Target, a DUF2846 domain-containing protein from Pseudomonadota: MKNVITIIATSMLCSCGFMTPAKQYPGDSLGADDIAVIQSFVGTPFADDYHATIIGYTKIEPNGSGERKEFGLPGFTDYPSEIHVLPGEYEIQVYCFKGFSSHRPKKTLTLQAGQTYLLKCDVRNDQAFIGVNSQPK

Starting design, an 87-residue minibinder: MMEKVRQVMDLFESVAEKRPYLARKFKKLDKAYKKYAKAVADPKVSEQEFIKLLAQFVFYMDEILDELEDDDSPDVRELRRKFKELS

Modelled complex:
């Protein structure tokens, strides 16, 4: 059961370019107490809020290296509003947009099991920051 | 708003015509612009679909502007100025 690498690889290949599954880790689905959830904030269309979508991340390994996972182009595929990852250190990139204003800020977070992290865009002086609000599952 | 967007697209085209290394990116931008412009005129397009088309259009504009980041030519300065008027 722990060795489903072939199944996971097949699922990831089927998801590339067209669909982004919430599950971003190999093996069987884990319960909420064993994963971290990352959500993006969906702004309102008519307020001064920015829409936020998760466009990619890098899981940072202990040696400081990691391969970037990118979900594709904005508006070409549905960017996920929620992903499920193993606990660890991640650099996450968000696409923030409102009308013709857009930004692609990055933020490094250490994610804990059993936590949900809401990412939102905070744009000030033409610079974007990723705000994070965390809560138990 | 569409007149301002059209003016910006004319500047992108003019800038790209002088810079062969932008030709591929401009082709993608022009395709995204045409989809956006068609969606503006179509009352059947959902708000969600319109937002996706707009996001894609803006993404390709940003990609060209990023590549021009260090270009201080008069035409690029005018493009940046007009693009900021959209924002």

The target site combines strand residues, including Y95, F97 and S102, with loop residues such as P45, L73, F100 and R104, and the helical F76. The binder meets it mainly through helix 3. All structures and outcomes here are computational predictions, untested by experiment. Changes refer to binder residues, and the starting design is the first lead.

## Design 1

Note on E47N+L54H+A55P: predicted binding goes down. In the lead, these helix 3 residues rest against target P45, G99/F100 and F97, respectively. The variant cannot be placed reliably on the target. Proline, lacking a backbone NH, may distort the helix, although its effect is not isolated.

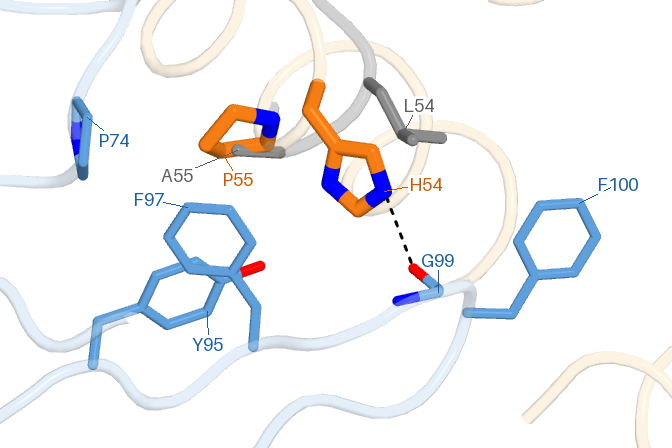
L54H+A55P near target F97, G99 and F100, with old side chains gray, new ones orange and target residues blue. In every panel, a dashed line is a polar contact in that particular model; the discussion ignores those that don't recur across predictions.

## Design 2

Applied to the current lead, Y36R+D66R is predicted to disfavor binding. Y36 in helix 2 touches target F100, and D66 in helix 3 forms a salt bridge with target R104. No dependable complex emerges, plausibly because an aromatic contact is removed and like charges are brought together.

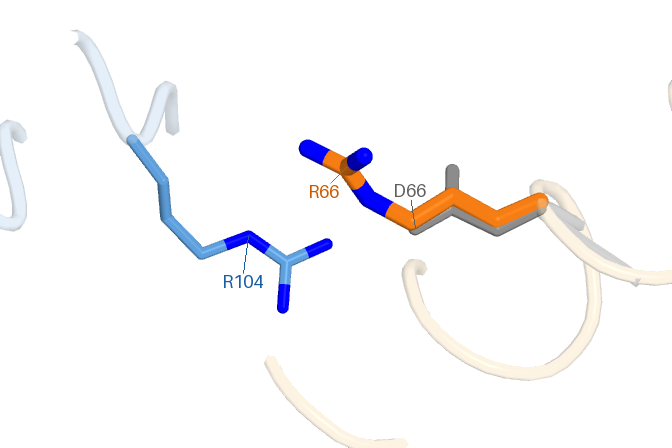
D66R near target R104, overlaid on the earlier pose.

## Design 3

The L54K+F57G+D62S variant should bind less tightly than the current lead. Binder L54 and F57 flank target F100, while D62 hydrogen-bonds to target S102. The variant's placement is uncertain. Lysine and glycine probably cover an aromatic ring poorly, and serine has less reach than aspartate.

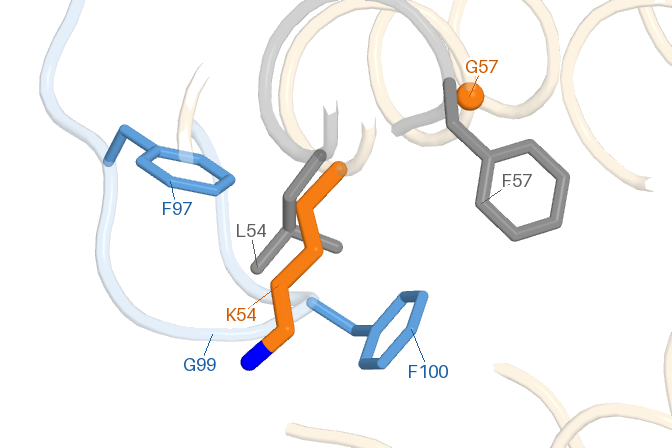
L54K+F57G near target F97, G99 and F100.

## Design 4

Note on D66K+F83N: computed binding goes down. Binder D66 pairs with target R104, and F83 in helix 4 only grazes target F100. No pose is well supported. Charge repulsion is again a candidate, though asparagine might also loosen the binder's own packing.

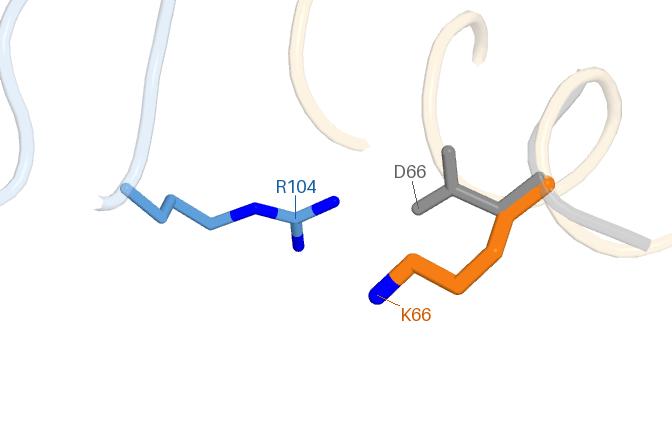
D66K near target R104, overlaid on the earlier pose.

## Design 5

Applied to the current lead, I51Y+L54Y+F83L disfavors binding in the prediction. Binder I51 lies against target F97, and L54 against target G99 and F100. The variant finds no convincing position, perhaps because the tyrosines crowd space fitted to aliphatic side chains.

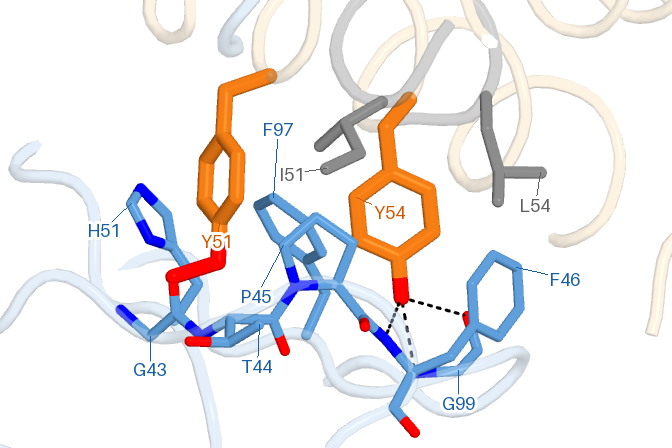
I51Y+L54Y near target P45, F46, F97 and G99.

## Design 6

The M1Y+F59V variant should hold the target less tightly than the current lead. Terminal M1 brushes target F100, whereas F59 in helix 3 spans target L73, P74, Y95 and R104. The complex is poorly defined, and valine is probably too short to cover that surface.

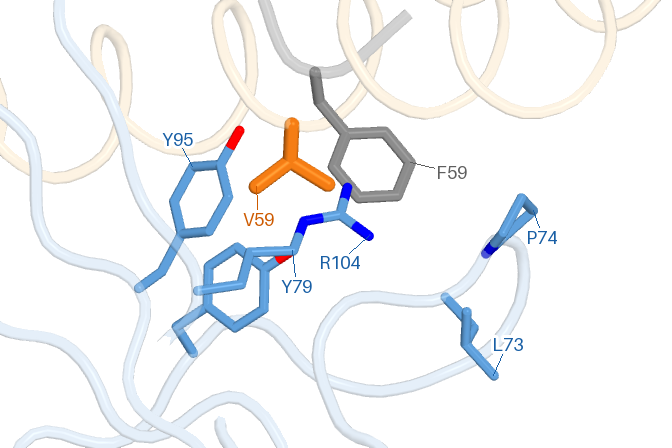
F59V near target L73, P74, Y95 and R104.

## Design 7

Note on E47N+L54N+F59H: expected binding goes down. The replaced residues contact target P45, G99/F100 and the L73/Y95 patch, and again no reliable pose results. Asparagine at 54 and histidine at 59 likely bring too much polarity to largely hydrophobic surfaces.

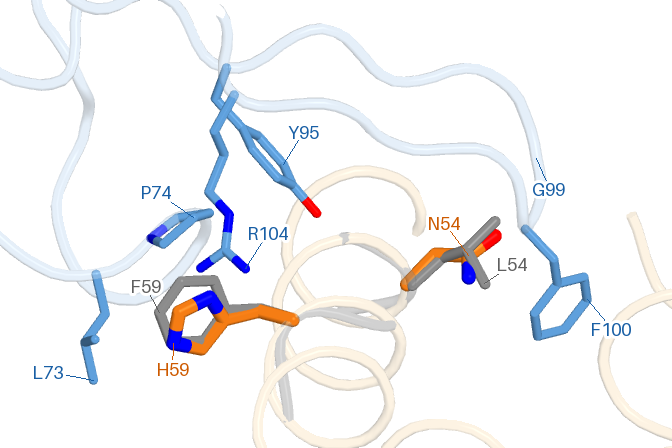
F59H+L54N near target L73, Y95 and F100, overlaid on the earlier pose.

## Design 8

Applied to the current lead, K52F+Y60H is predicted to favor binding by a large margin. Position 52 in helix 3 trades a salt bridge with target D78 for contacts with target F76, Y79 and F97. Y60 only skimmed target L73, and H60 makes no lasting contact.

The pose shifts: binder Q48 reaches target F76, while Y36 leaves target F100 and F59 leaves target P74. Burying a ring among aromatics plausibly outweighs the lost ion pair, though K52F is not tested alone. Both changes carry forward in the new lead.

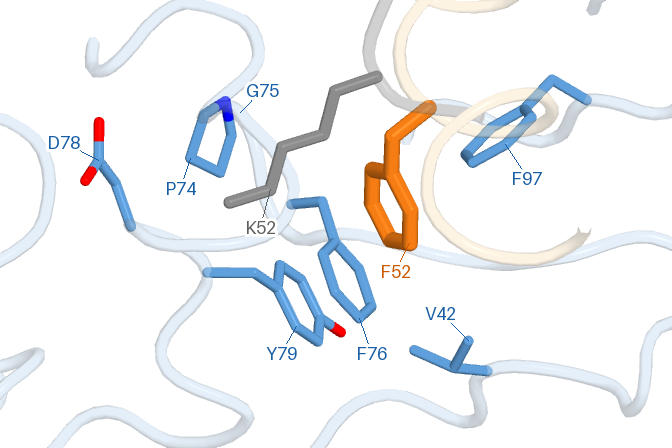
K52F near target F76, D78, Y79 and F97.

## Design 9

The L54M+V58L+D66Q variant should bind more weakly than the current lead. M54 keeps target G99 but loses F100, while L58 adds target Y95 and S102 to its F100 contact. Neutral Q66 gives up the salt bridge to target R104, which binder E63 and F59 now engage. Binder Q48 loses target F76. The gains apparently fail to offset the losses.

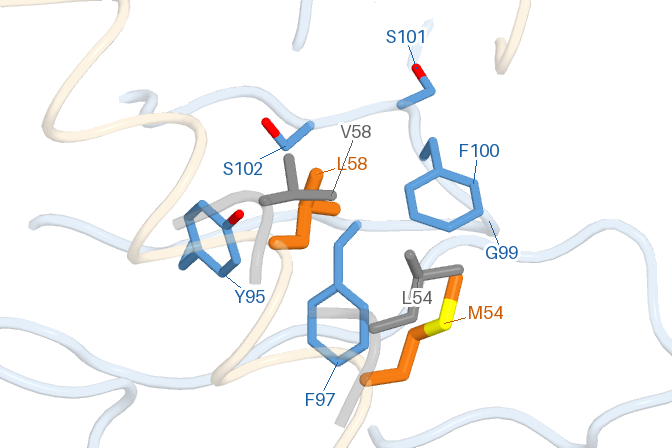
V58L+L54M near target Y95, G99, F100 and S102.

## Design 10

Note on E47D+F59Y+F83Y: predicted binding goes up. D47 keeps target P45 and adds F46, which binder F50 and I51 also reach. Y59 retains phenylalanine's contacts with target I55, G72, L73 and Y95, including a backbone hydrogen bond to Y95, and adds packing and a backbone hydrogen bond with target R104. Binder E63 gains a salt bridge to that arginine.

Y83 lightly touches target F100 and S102, where F83 had no persistent contact. The interface appears to broaden at both ends of helix 3, but no single change can be credited. All three carry forward in the new lead.

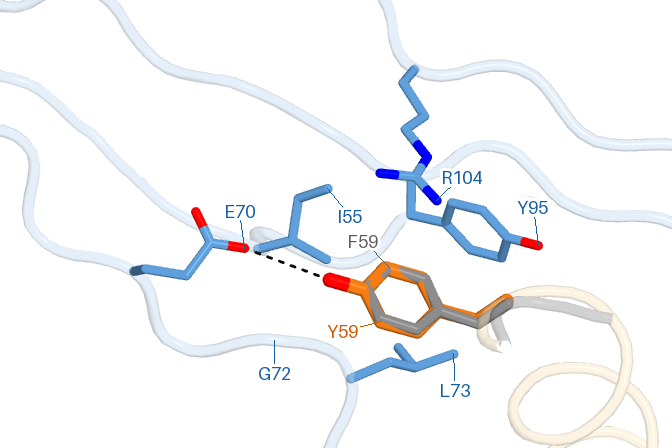
F59Y near target I55, L73, Y95 and R104.

## Design 11

Applied to the current lead, F52K+D62Q+D75E is expected to disfavor binding strongly. F52 now sits among target V42, T53, F76 and F97, but lysine keeps only a glancing contact with F76. Q62 retains the hydrogen bond to target S102 and loses one to Y95. Position 75 in helix 4 stays off the interface. Binder M1, Q48 and I51 also lose contacts, despite gains at L54 and A55. The result fits a preference for a ring at 52, although D62Q may contribute.

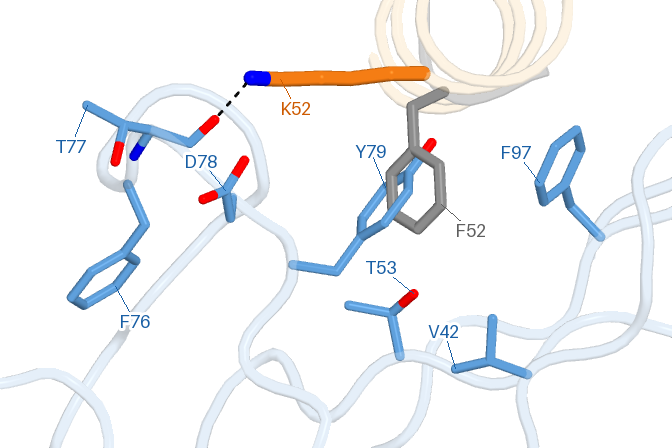
F52K near target V42, T53, F76 and F97.

## Design 12

The A55P+Q56N variant should bind far less tightly than the current lead. Binder A55 rests on target F97, and Q56 hydrogen-bonds to the backbone of target L73 and P74. No trustworthy complex forms in the prediction. Proline may kink helix 3, and the shorter asparagine may fall short of that loop.

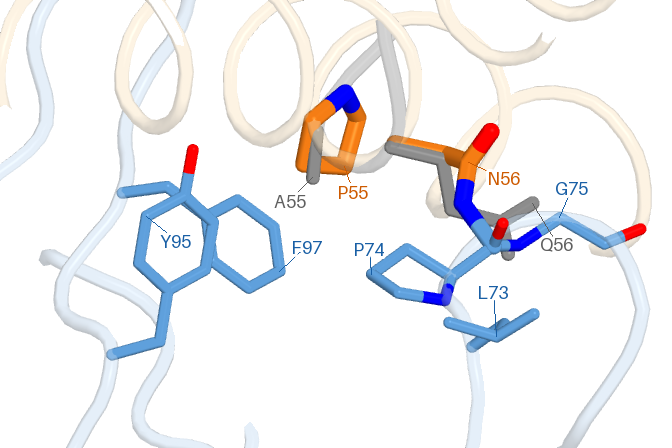
Q56N+A55P near target L73, P74 and F97.

## Design 13

Note on A55G+S87N: modelled binding goes down. Without alanine's methyl group against target F97, G55 only skims that ring and target L73 and Y95. C-terminal N87 keeps target S101 but loses F100, and binder F50 loses target F46. Glycine may weaken both packing and helix, but S87N could also be responsible.

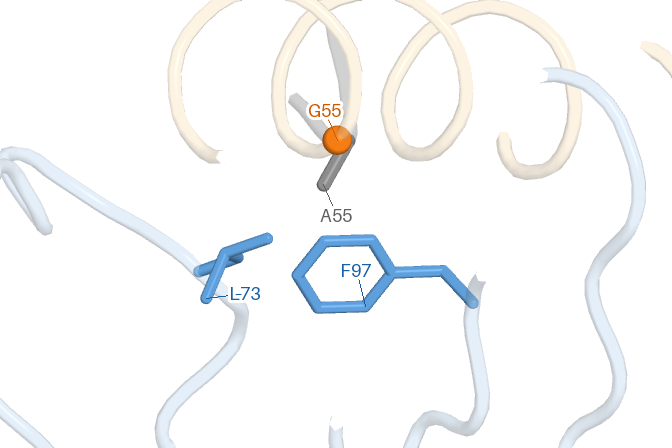
A55G near target L73 and F97.

## Design 14

Applied to the current lead, Q7E+S87N sharply disfavors predicted binding. Position 7 in helix 1 has no regular target contact before or after. N87 again loses target F100, and binder Q48 loses target P45. These modest differences do not explain so large a drop.

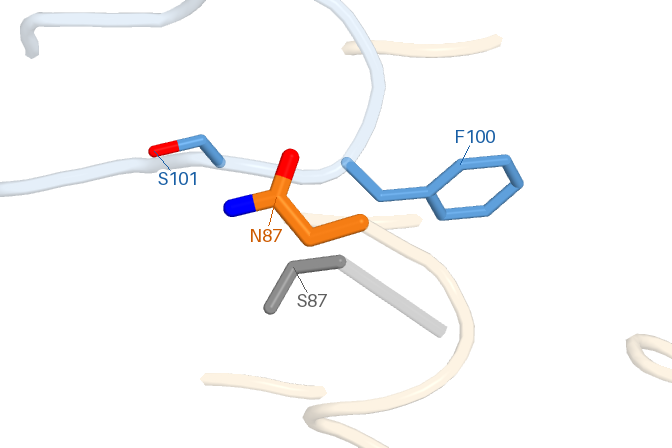
S87N near target F100 and S101.

## Design 15

The Q56L+D62Q variant should bind much more weakly than the current lead. L56 still touches target L73, but its side chain cannot hydrogen-bond to the loop backbone. Q62 loses aspartate's hydrogen bonds to target Y95 and S102, merely grazing S102 and R104. A new backbone hydrogen bond from binder A55 to target Y95 apparently does not compensate.

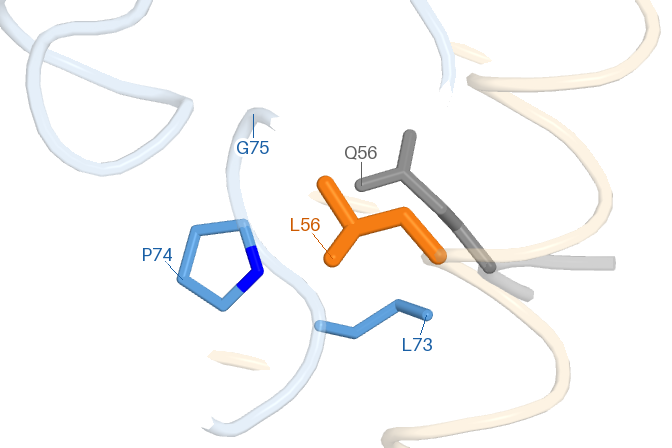
Q56L near target L73, P74 and G75.

## Design 16

Note on V58Y+Y59E: predicted binding goes down steeply. Binder V58 abuts target F100, and Y59 covers the patch around target L73 and Y95. The variant has no credible pose. Tyrosine may be too bulky at 58, while glutamate at 59 replaces a broad ring with a charge that is costly to bury.

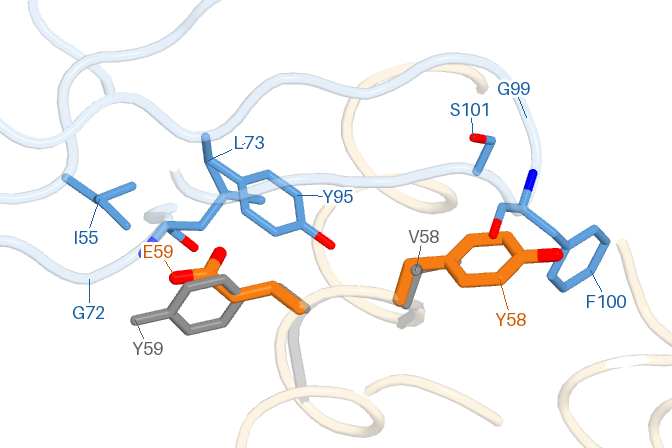
Y59E+V58Y near target L73, Y95 and F100, overlaid on the earlier pose.

## Design 17

Applied to the current lead, M1S+D62S+D75E is computed to disfavor binding. S1 loses methionine's contact with target F100, S62 loses the hydrogen bonds to target Y95 and S102, and E75 remains off the interface. Binder F52 exchanges target F97 for G75, Q48 loses target P45, and E63 loses its salt bridge, although A55 gains a backbone hydrogen bond. The shorter side chains plausibly leave the interface less well anchored.

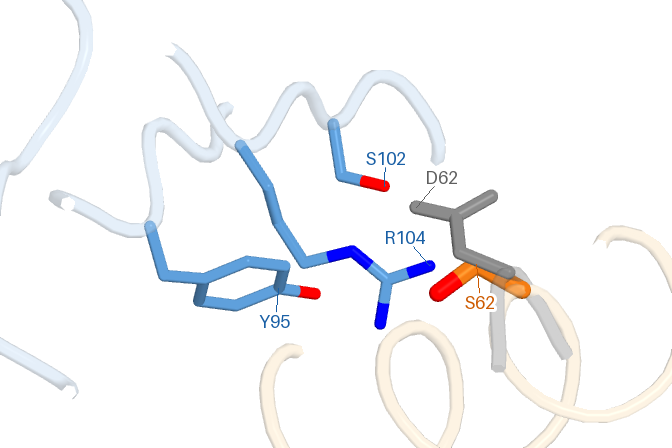
D62S near target Y95, S102 and R104.

## Final design and target preferences

The best overall is design 10, carrying E47D+K52F+F59Y+Y60H+F83Y. It has a confidently modelled interface and is predicted to bind far better than the start.

Final sequence: MMEKVRQVMDLFESVAEKRPYLARKFKKLDKAYKKYAKAVADPKVSDQEFIFLLAQFVYHMDEILDELEDDDSPDVRELRRKYKELS

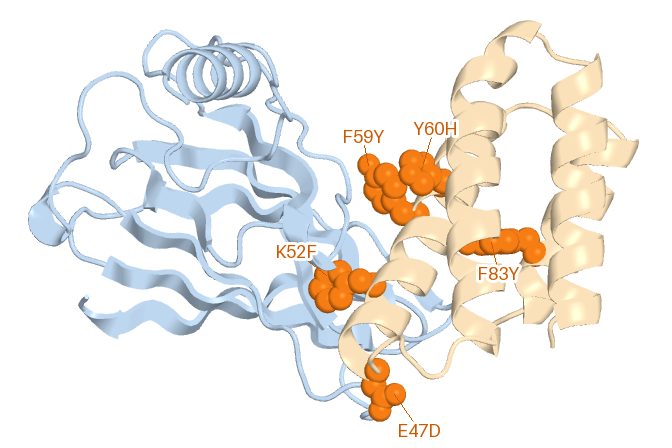
The final complex, with the target pale blue, the binder pale orange and side chains that differ from the start as orange spheres.

The predictions favor an intact helix 3 with large aromatic side chains at two positions: phenylalanine at 52, beside target F76 and F97, and tyrosine at 59, across target L73, Y95 and R104. Between them, the small A55 suits target F97. Binder M1, V5, L54, F57, V58, M61 and L86 form a hydrophobic surround for target F100, while D47, Q48, F50 and I51 cover the target's P45/F46 loop.

The favored polar contacts are binder Q56 to the target L73/P74 backbone, D62 to target Y95 and S102, and acidic E63 and D66 to target R104.

The predictions argue against proline or glycine at 55, lysine at 52, small or charged residues at 59, positive charge at 66, and replacing L54, Q56 or D62. Because every design combines changes, these preferences for individual positions remain inferences.